The target was a NADAR domain-containing protein, possibly a single domain of it, with this sequence: MSETINFYNLDKPYGYFSNFARYPIDINGKTWATSEHYFQAQKFPETPHEEEIRQAKSPRQAADMGRDRSRPLRPDWEAVKDDVMREALYAKFTQHPDLKEKLLATDDAVLVEHTRNDSYWGDGGDGSGRNMLGKLLMELRDRIRNEVAGTE

Its site combined several loops with one face of a helix, mixing hydrophobic and charged side chains. The starting design was a minibinder of 67 residues: QFTPLELKQIKEYEDYLLEELPEEVKKEFARRWKKAPPAKDLETAKKVQKKLLEEAFDEWYDRKFDQ

The two are predicted to dock like this:
């Protein structure tokens, strides 16, 4: 029976798994203040909106901008969003060695983004959600574990 | 003045906005909301709550992570 780790709140244990946690990442020659900035900006690639979101003061502002329906959402977003998240998470957890160590230290625990505010990335608060952020984090944990084993 | 139903709706929106936020942000939101001028209707009250939360969160975030 595997242990479950719930995360969401930035100032609680495991808050660093949140896309809002301030761990800058470098992707495509640019620095992104958080994985949330990168994720939301990829909704509008190669438009002024992408850079506007990159410059957002906080991940909350980036998220608000990414959910703004007046902005021209890329037509294939639903098809690519999981891969965009995978890219952001890989950068975050490989470019910050302390985060890599923390992720590996969760062993085989089930990671759950525990929030009423999201049923796709999170668990919907009651466990009914898809928990895709948790699933991609566990997938990444396995990927990194295999990469470390291959280089030892 | 808000009816009991409207007060319930305002409280439900507040709970939605504050879910899983740091305690310092919740406390600052509560302090600002208590001092806010009375809103004329429910839509305005919700807009004010959202704005006050955004300001409280952004200020907390800057202090916590820009040190």
């Amino acid at each position: 029976m595997s242990e479950t780790i719930n995360f969401y709140n930035l100032d609680k244990p495991y808050g660093y798994f949140s896309n809002f946690a301030r761990y800058p990442i470098d992707i495509n020659g640019k620095t992104w203040a958080t994985s949330e900035h990168y994720f939301q900006a990829q909704k509008f690639p190669e438009t002024p909106h992408e850079e506007e979101i990159r410059q957002a003061k906080s991940p909350r502002q980036a998220a608000d901008m990414g959910r703004d329906r007046s902005r021209p959402l890329r037509p294939d977003w639903e098809a690519v969003k999981d891969d965009v998240m995978r890219e952001a998470l890989y950068a975050k957890f490989t470019q910050h060695p302390d985060l890599k160590e923390k992720l590996l230290a969760t062993d085989d625990a089930v990671l759950v983004e525990h929030t009423r505010n999201d049923s796709y990335w999170g668990d919907g608060g009651d466990g009914s959600g898809r928990n895709m952020l948790g699933k991609l984090l566990m997938e990444l944990r396995d990927r990194i574990r295999n990469e470390v084993a291959g280089t030892e | 003045q808000f009816t009991p139903l409207e007060l319930k709706q305002i409280k439900e929106y507040e709970d939605y906005l504050l879910e899983e936020l740091p305690e310092e942000v919740k406390k600052e939101f509560a302090r600002r909301w208590k001092k806010a001028p009375p809103a004329k209707d429910l839509e305005t009250a919700k807009k004010v709550q959202k704005k006050l939360l955004e300001e409280a969160f952004d200020e907390w975030y800057d202090r916590k992570f820009d040190q």

The binder's third helix lay across target Leu10, Phe20 and Arg22 and the stretch from Ser58 to Asp64. The loop after its first helix reached target Tyr8, Asn9, Asp11 and Arg116. All structures and outcomes described here were computed, not measured. Each mutant was compared with its parent, the best design up to that point.

The first mutant carried Glu54→Asn in the third helix, where the glutamate had formed a salt bridge with target Arg60 while lying close to target Asp64. Predicted binding was stronger, and the mutant became the parent. The asparagine hydrogen-bonded to both target residues, suggesting that a neutral amide could engage the arginine without repelling the aspartate.

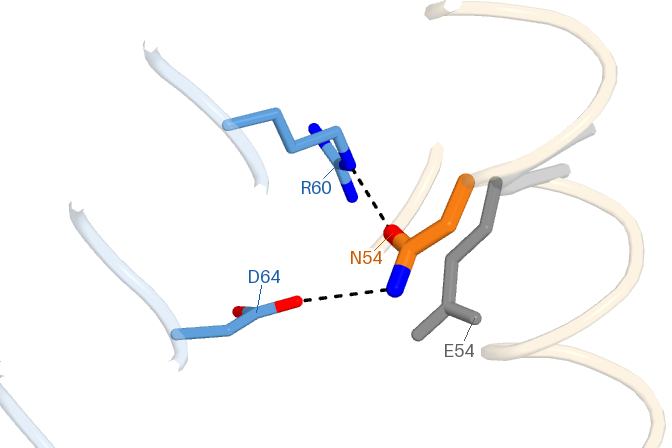
Glu54→Asn beside target Arg60 and Asp64, with the old side chain gray, the new one orange and target residues blue. Dashes in these pictures mark polar contacts in a single prediction; the text goes by what most predictions agree on, which may be fewer bonds.

Phe57→Leu, Trp60→Tyr and Tyr61→Glu together altered three aromatic residues of the same helix. All three had touched target Leu10. Binder Phe57 had also met target Phe20 and Arg60, while binder Tyr61 had lain against target Arg22 and Pro59 and hydrogen-bonded to the backbone of target Phe20. The predicted effect was strongly negative. The binder could no longer be placed reliably, possibly for want of aromatic packing, though the swaps' effects could not be separated.

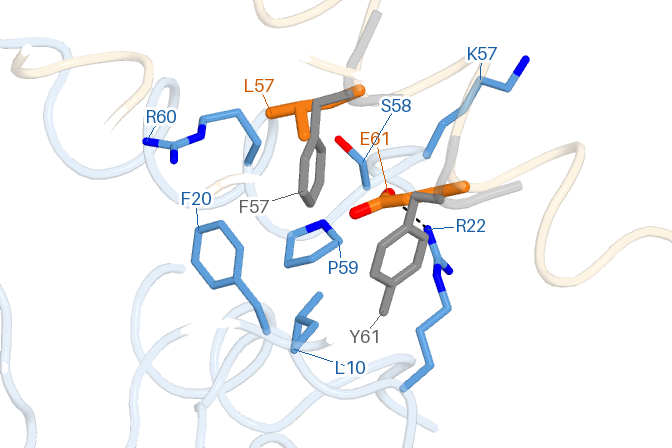
Tyr61→Glu and Phe57→Leu among target residues including Leu10, Phe20, Arg22 and Arg60.

Asp66→Glu lengthened an acidic side chain near the binder's C terminus that had paired with target Arg22. Predicted binding was essentially unchanged, and the parent was kept. The glutamate only grazed the arginine, suggesting that the salt bridge had contributed little.

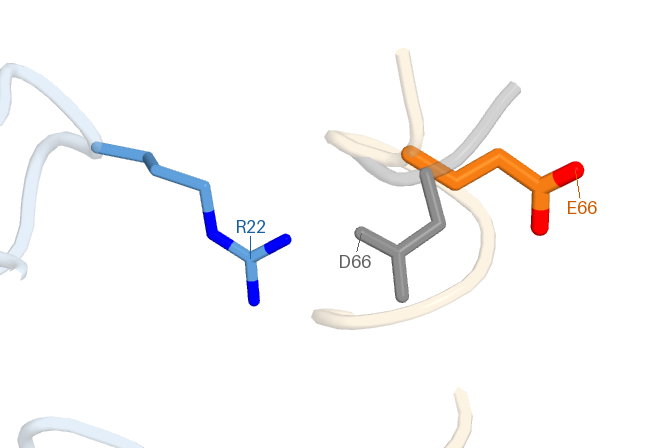
Asp66→Glu beside target Arg22.

The next mutant combined Leu17→Trp in the first helix, Leu21→Tyr in the following loop and Phe65→Glu in the third helix. The old residues had, respectively, brushed target Arg60, made a backbone hydrogen bond to target Asn9 and rested against target Arg22. This mutant was predicted to bind worse. Both new aromatics made scant contact, and the bond to target Asn9 disappeared, as did a salt bridge between binder Lys50 and target Asp64. Binder Glu65 gained a salt bridge with target Arg22, evidently too little to offset the other changes.

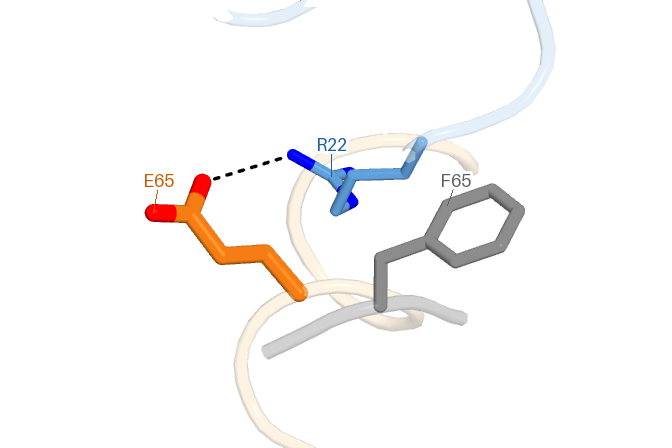
Phe65→Glu next to target Arg22.

Asp66→Arg reversed the charge of the tail residue paired with target Arg22. The predicted effect was neutral, so the aspartate stayed. The new arginine found no lasting contact. As with glutamate, giving up the ion pair cost little, perhaps because water competes well for charges at a chain end.

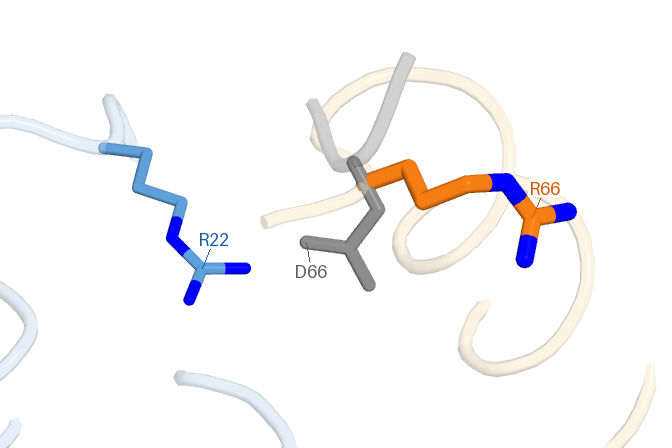
Asp66→Arg with target Arg22.

Phe57→Ile replaced only the third-helix ring that sat among target Leu10, Phe20 and Arg60. Predicted binding was far weaker, and the model gave no dependable arrangement of the complex. Isoleucine is hydrophobic too, but shorter and branched near the backbone, so the position probably depended on the reach and flat face of the ring.

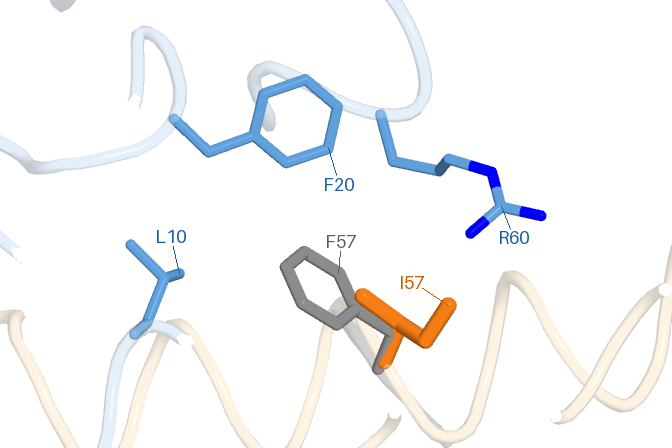
Phe57→Ile among target Leu10, Phe20 and Arg60.

Glu20→Asp in the loop came with Lys64→Tyr and Phe65→Tyr at the end of the third helix. The glutamate had touched target Tyr8 and made a backbone hydrogen bond to target Asn9, the lysine had scarcely reached target Asp11, and the phenylalanine had leaned on target Arg22. The predicted effect was strongly positive, and all three swaps were carried forward. Binder Asp20 stayed against target Tyr8 and hydrogen-bonded to target Thr115. Binder Tyr64 met target Asp11 and bonded to the backbone of target Leu10, while binder Tyr65 covered target Ala21 and Arg22 and bonded to the latter's backbone. Packing combined with new hydrogen bonds plausibly explained the gain, although this mutant could not apportion it.

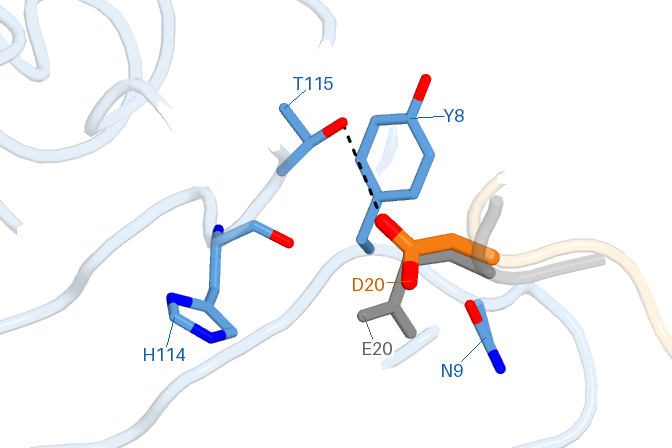
Glu20→Asp near target Tyr8, Asn9, His114 and Thr115.

On the new parent, Tyr61→Glu, Tyr65→Phe and Asp66→Asn changed three neighbors of target Arg22. The tyrosines had supplied packing and hydrogen bonds to the target backbone, and the aspartate a salt bridge. The mutant was predicted to bind far worse, with no trustworthy placement on the target. Since binder position 66 had tolerated other residues, one or both tyrosine swaps seemed the likelier cause.

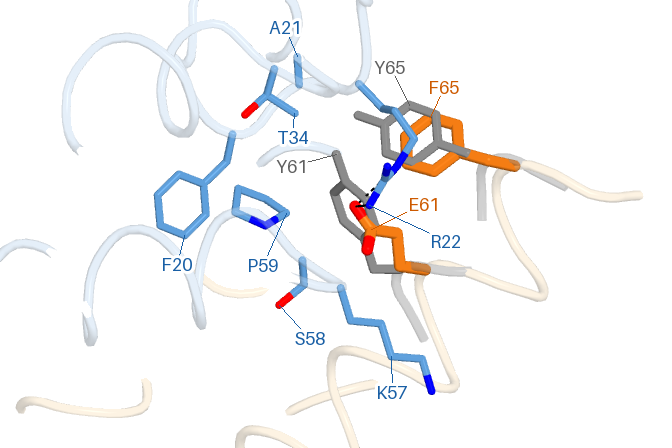
Tyr61→Glu and Tyr65→Phe near target Phe20, Ala21, Arg22 and Pro59.

Tyr64→Ile exchanged the third-helix residue that lay against target Asp11 and bonded to the backbone of target Leu10. The swap was predicted to weaken binding. Isoleucine made only a glancing contact with that leucine, presumably because it lacked both the length and the hydroxyl of tyrosine.

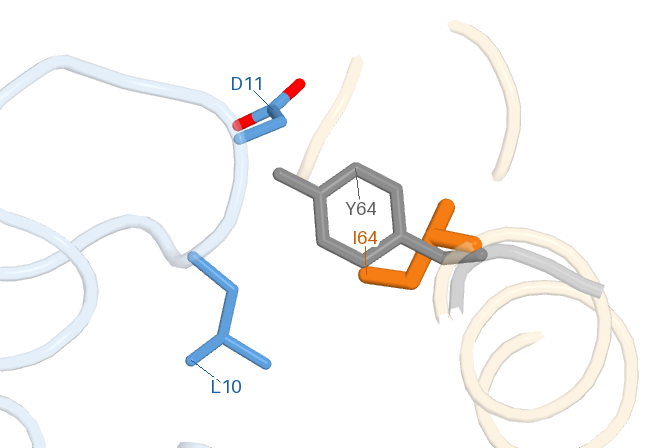
Tyr64→Ile beside target Leu10 and Asp11.

Tyr61→Glu was then made alone, at the residue that touched target Leu10, Arg22 and Pro59 and bonded to the backbone of target Phe20. Predicted binding was much weaker, and the binder's position became uncertain. This swap was thus sufficient for a large loss. It probably put a charge, costly to strip of water, on a surface suited to a ring, even with an arginine nearby.

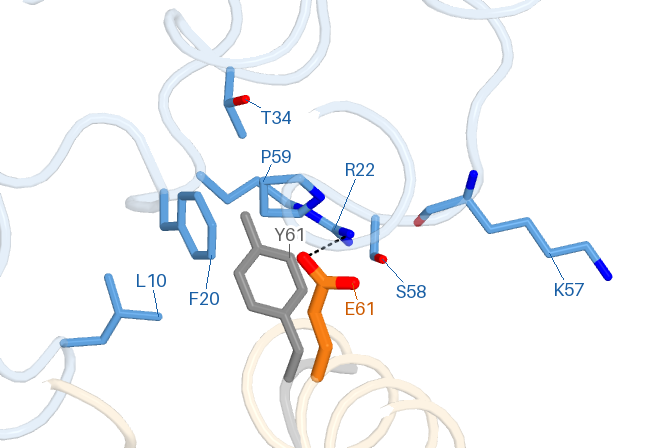
Tyr61→Glu among target residues including Leu10, Phe20, Arg22 and Pro59.

Leu21→Trp and Pro22→His in the loop were combined with Lys50→His in the third helix. The leucine had lightly touched target Asn9 and Arg60, the proline had rested on target Asp11, and the lysine had paired with target Asp64. The predicted effect was large and negative. The tryptophan made little contact, binder His22 spread over target Asn9, Leu10 and Asp11, and binder His50 replaced the salt bridge with a hydrogen bond. Binder Tyr16 and Glu19 lost their hydrogen bonds to target Asn117 and Arg116, hinting that the bulkier loop had unsettled its neighbors.

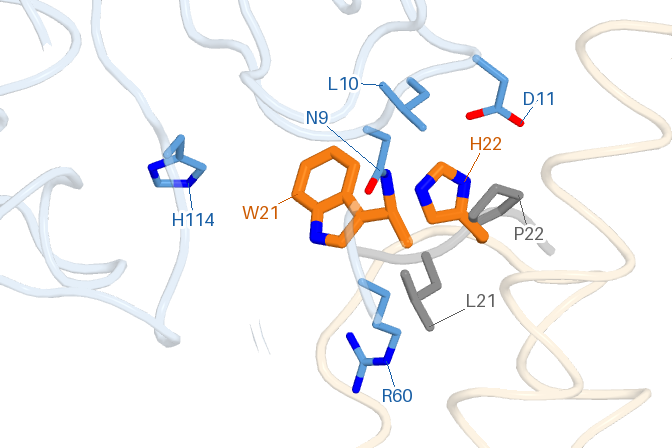
Pro22→His and Leu21→Trp near target Asn9, Leu10, Asp11 and Arg60.

Asp20→Pro altered the loop residue that contacted target Tyr8 and hydrogen-bonded to target Thr115. This mutant was predicted to bind worse. Proline merely skimmed the surface, and binder Glu19 lost its packing against target Asn117. A rigid residue with no side-chain hydrogen-bond acceptor seemed poorly matched to this polar patch.

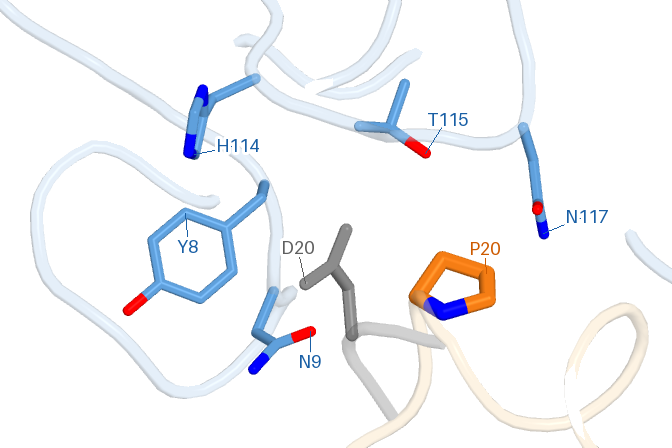
Asp20→Pro near target Tyr8, Asn9, Thr115 and Asn117.

Another mutant joined Asp20→Glu, Lys50→Arg and Tyr61→Glu. The aspartate had engaged target Tyr8 and Thr115, the lysine target Asp64, and the tyrosine target Leu10, Phe20, Arg22 and Pro59. Together the swaps were predicted to weaken binding greatly, and no reliable complex emerged. Tyr61→Glu had done as much alone, so little could be inferred about the two charge-preserving swaps.

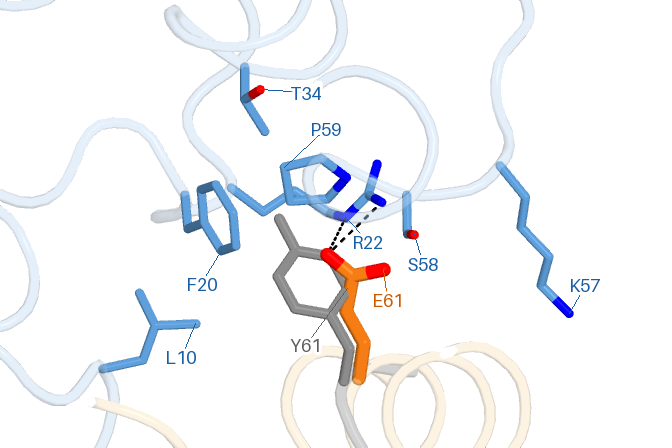
Tyr61→Glu with surrounding target residues including Leu10, Phe20, Arg22 and Pro59.

Leu53→Ala shortened a third-helix side chain that had lain against target Arg60. The predicted effect was positive, and this mutant became the parent. Alanine hardly reached the arginine and no new contacts appeared, so the contacts did not explain the gain. One possibility was that the smaller residue left the arginine more room among its other partners.

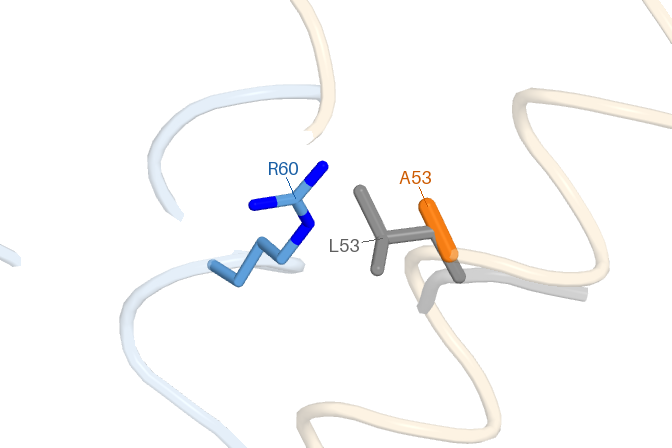
Leu53→Ala beside target Arg60.

Pro22→Arg, Ala53→Glu and Tyr64→Lys introduced three charges. The proline and tyrosine had both touched target Asp11, the tyrosine also bonding to the backbone of target Leu10, and the alanine had grazed target Arg60. Predicted binding was far weaker. Yet all three new residues formed salt bridges, binder Arg22 and Lys64 with target Asp11 and binder Glu53 with target Arg60, and the lysine kept the bond to the backbone. Those gains may have been outweighed by like charges, with binder Glu53 near target Asp64 and binder Lys50 near target Arg60, and by hydrogen bonds lost from binder Tyr16, Leu17 and Glu19.

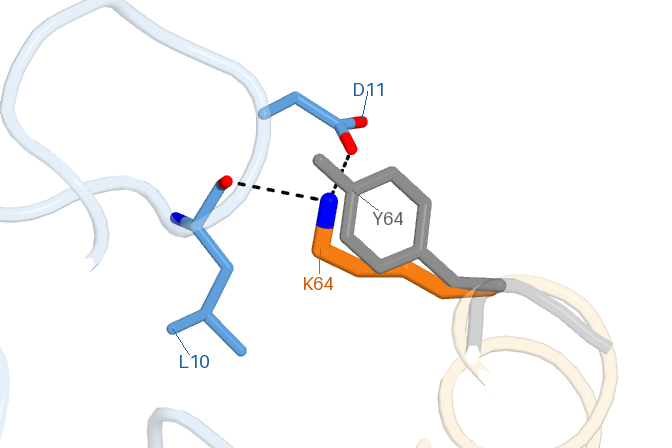
Tyr64→Lys next to target Leu10 and Asp11.

Tyr16→Leu, Glu19→Trp and Asn54→Gln spanned the first helix, loop and third helix. The tyrosine had lain against target Asn117, the glutamate had touched target Arg116 and Asn117 and bonded to the former's backbone, and the asparagine had bridged target Arg60 and Asp64. The predicted effect was negative. Leucine kept only a backbone hydrogen bond, tryptophan kept the packing without the hydrogen bond, and glutamine touched target Arg60 and Gln61 but made neither of the asparagine's bonds. Any of these losses could have contributed.

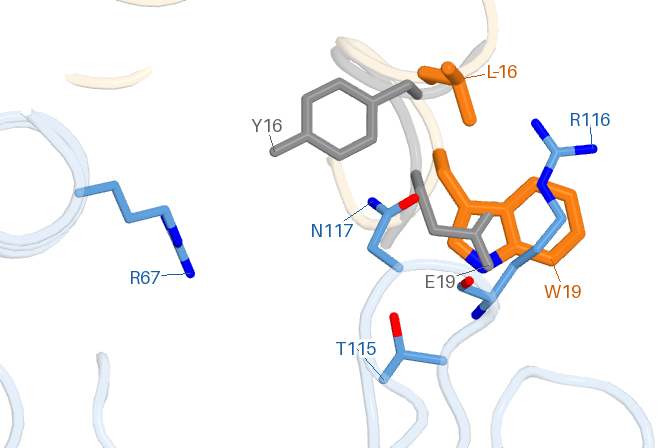
Glu19→Trp and Tyr16→Leu near target Arg67, Thr115, Arg116 and Asn117.

Tyr61→Met put a flexible, nonpolar chain in place of the ring that engaged target Leu10, Phe20, Arg22 and Pro59. The mutant was predicted to bind worse, and the parent was retained. Methionine preserved only the contact with target Pro59. The penalty was smaller than for glutamate, suggesting that hydrophobic character met part of the need, while the ring and its hydroxyl supplied the rest.

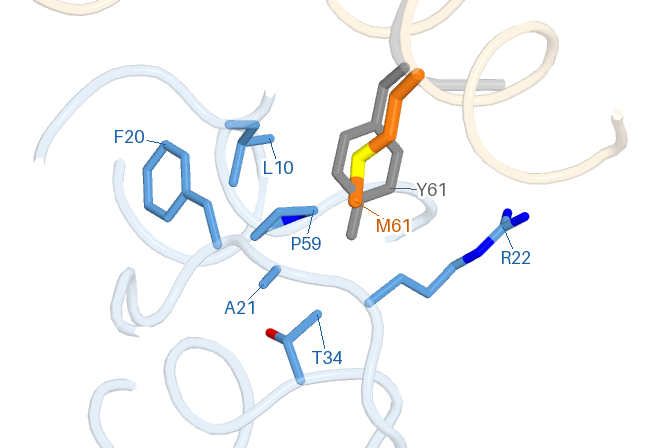
Tyr61→Met among target residues including Leu10, Phe20, Arg22 and Pro59.

The best design overall carried Glu20→Asp, Leu53→Ala, Glu54→Asn, Lys64→Tyr and Phe65→Tyr. It had a confidently modelled interface and was predicted to bind far better than the start. Its sequence was: QFTPLELKQIKEYEDYLLEDLPEEVKKEFARRWKKAPPAKDLETAKKVQKKLANEAFDEWYDRYYDQ

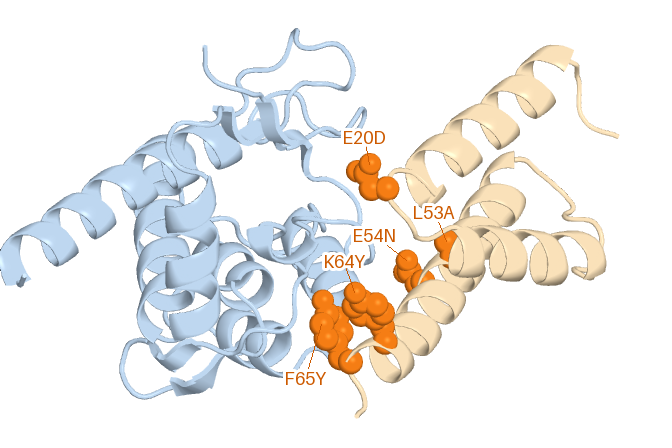
The final complex, with the target pale blue, the binder pale orange and side chains that differ from the start as orange spheres.

The predictions favored, above all, an aromatic face on the binder's third helix. Binder Phe57 suited the surface formed by target Leu10, Phe20 and Arg60, and binder Tyr61 and Tyr64 combined packing with hydrogen bonds to the target backbone. Every nonaromatic replacement tested alone at these three positions weakened predicted binding. Binder Trp60 and Tyr65 extended that face, although neither was tested separately.

Around it, the predictions favored compact side chains: binder Asp20 against target Tyr8 and Thr115, a neutral binder Asn54 between target Arg60 and Asp64, and alanine over leucine at binder position 53. Charge at binder position 66 mattered little. They argued most clearly against glutamate at binder position 61 and isoleucine at 57, and also against proline at 20. Combinations that added bulk to the binder's loop, or gained salt bridges while giving up rings and existing hydrogen bonds, were likewise predicted to bind worse.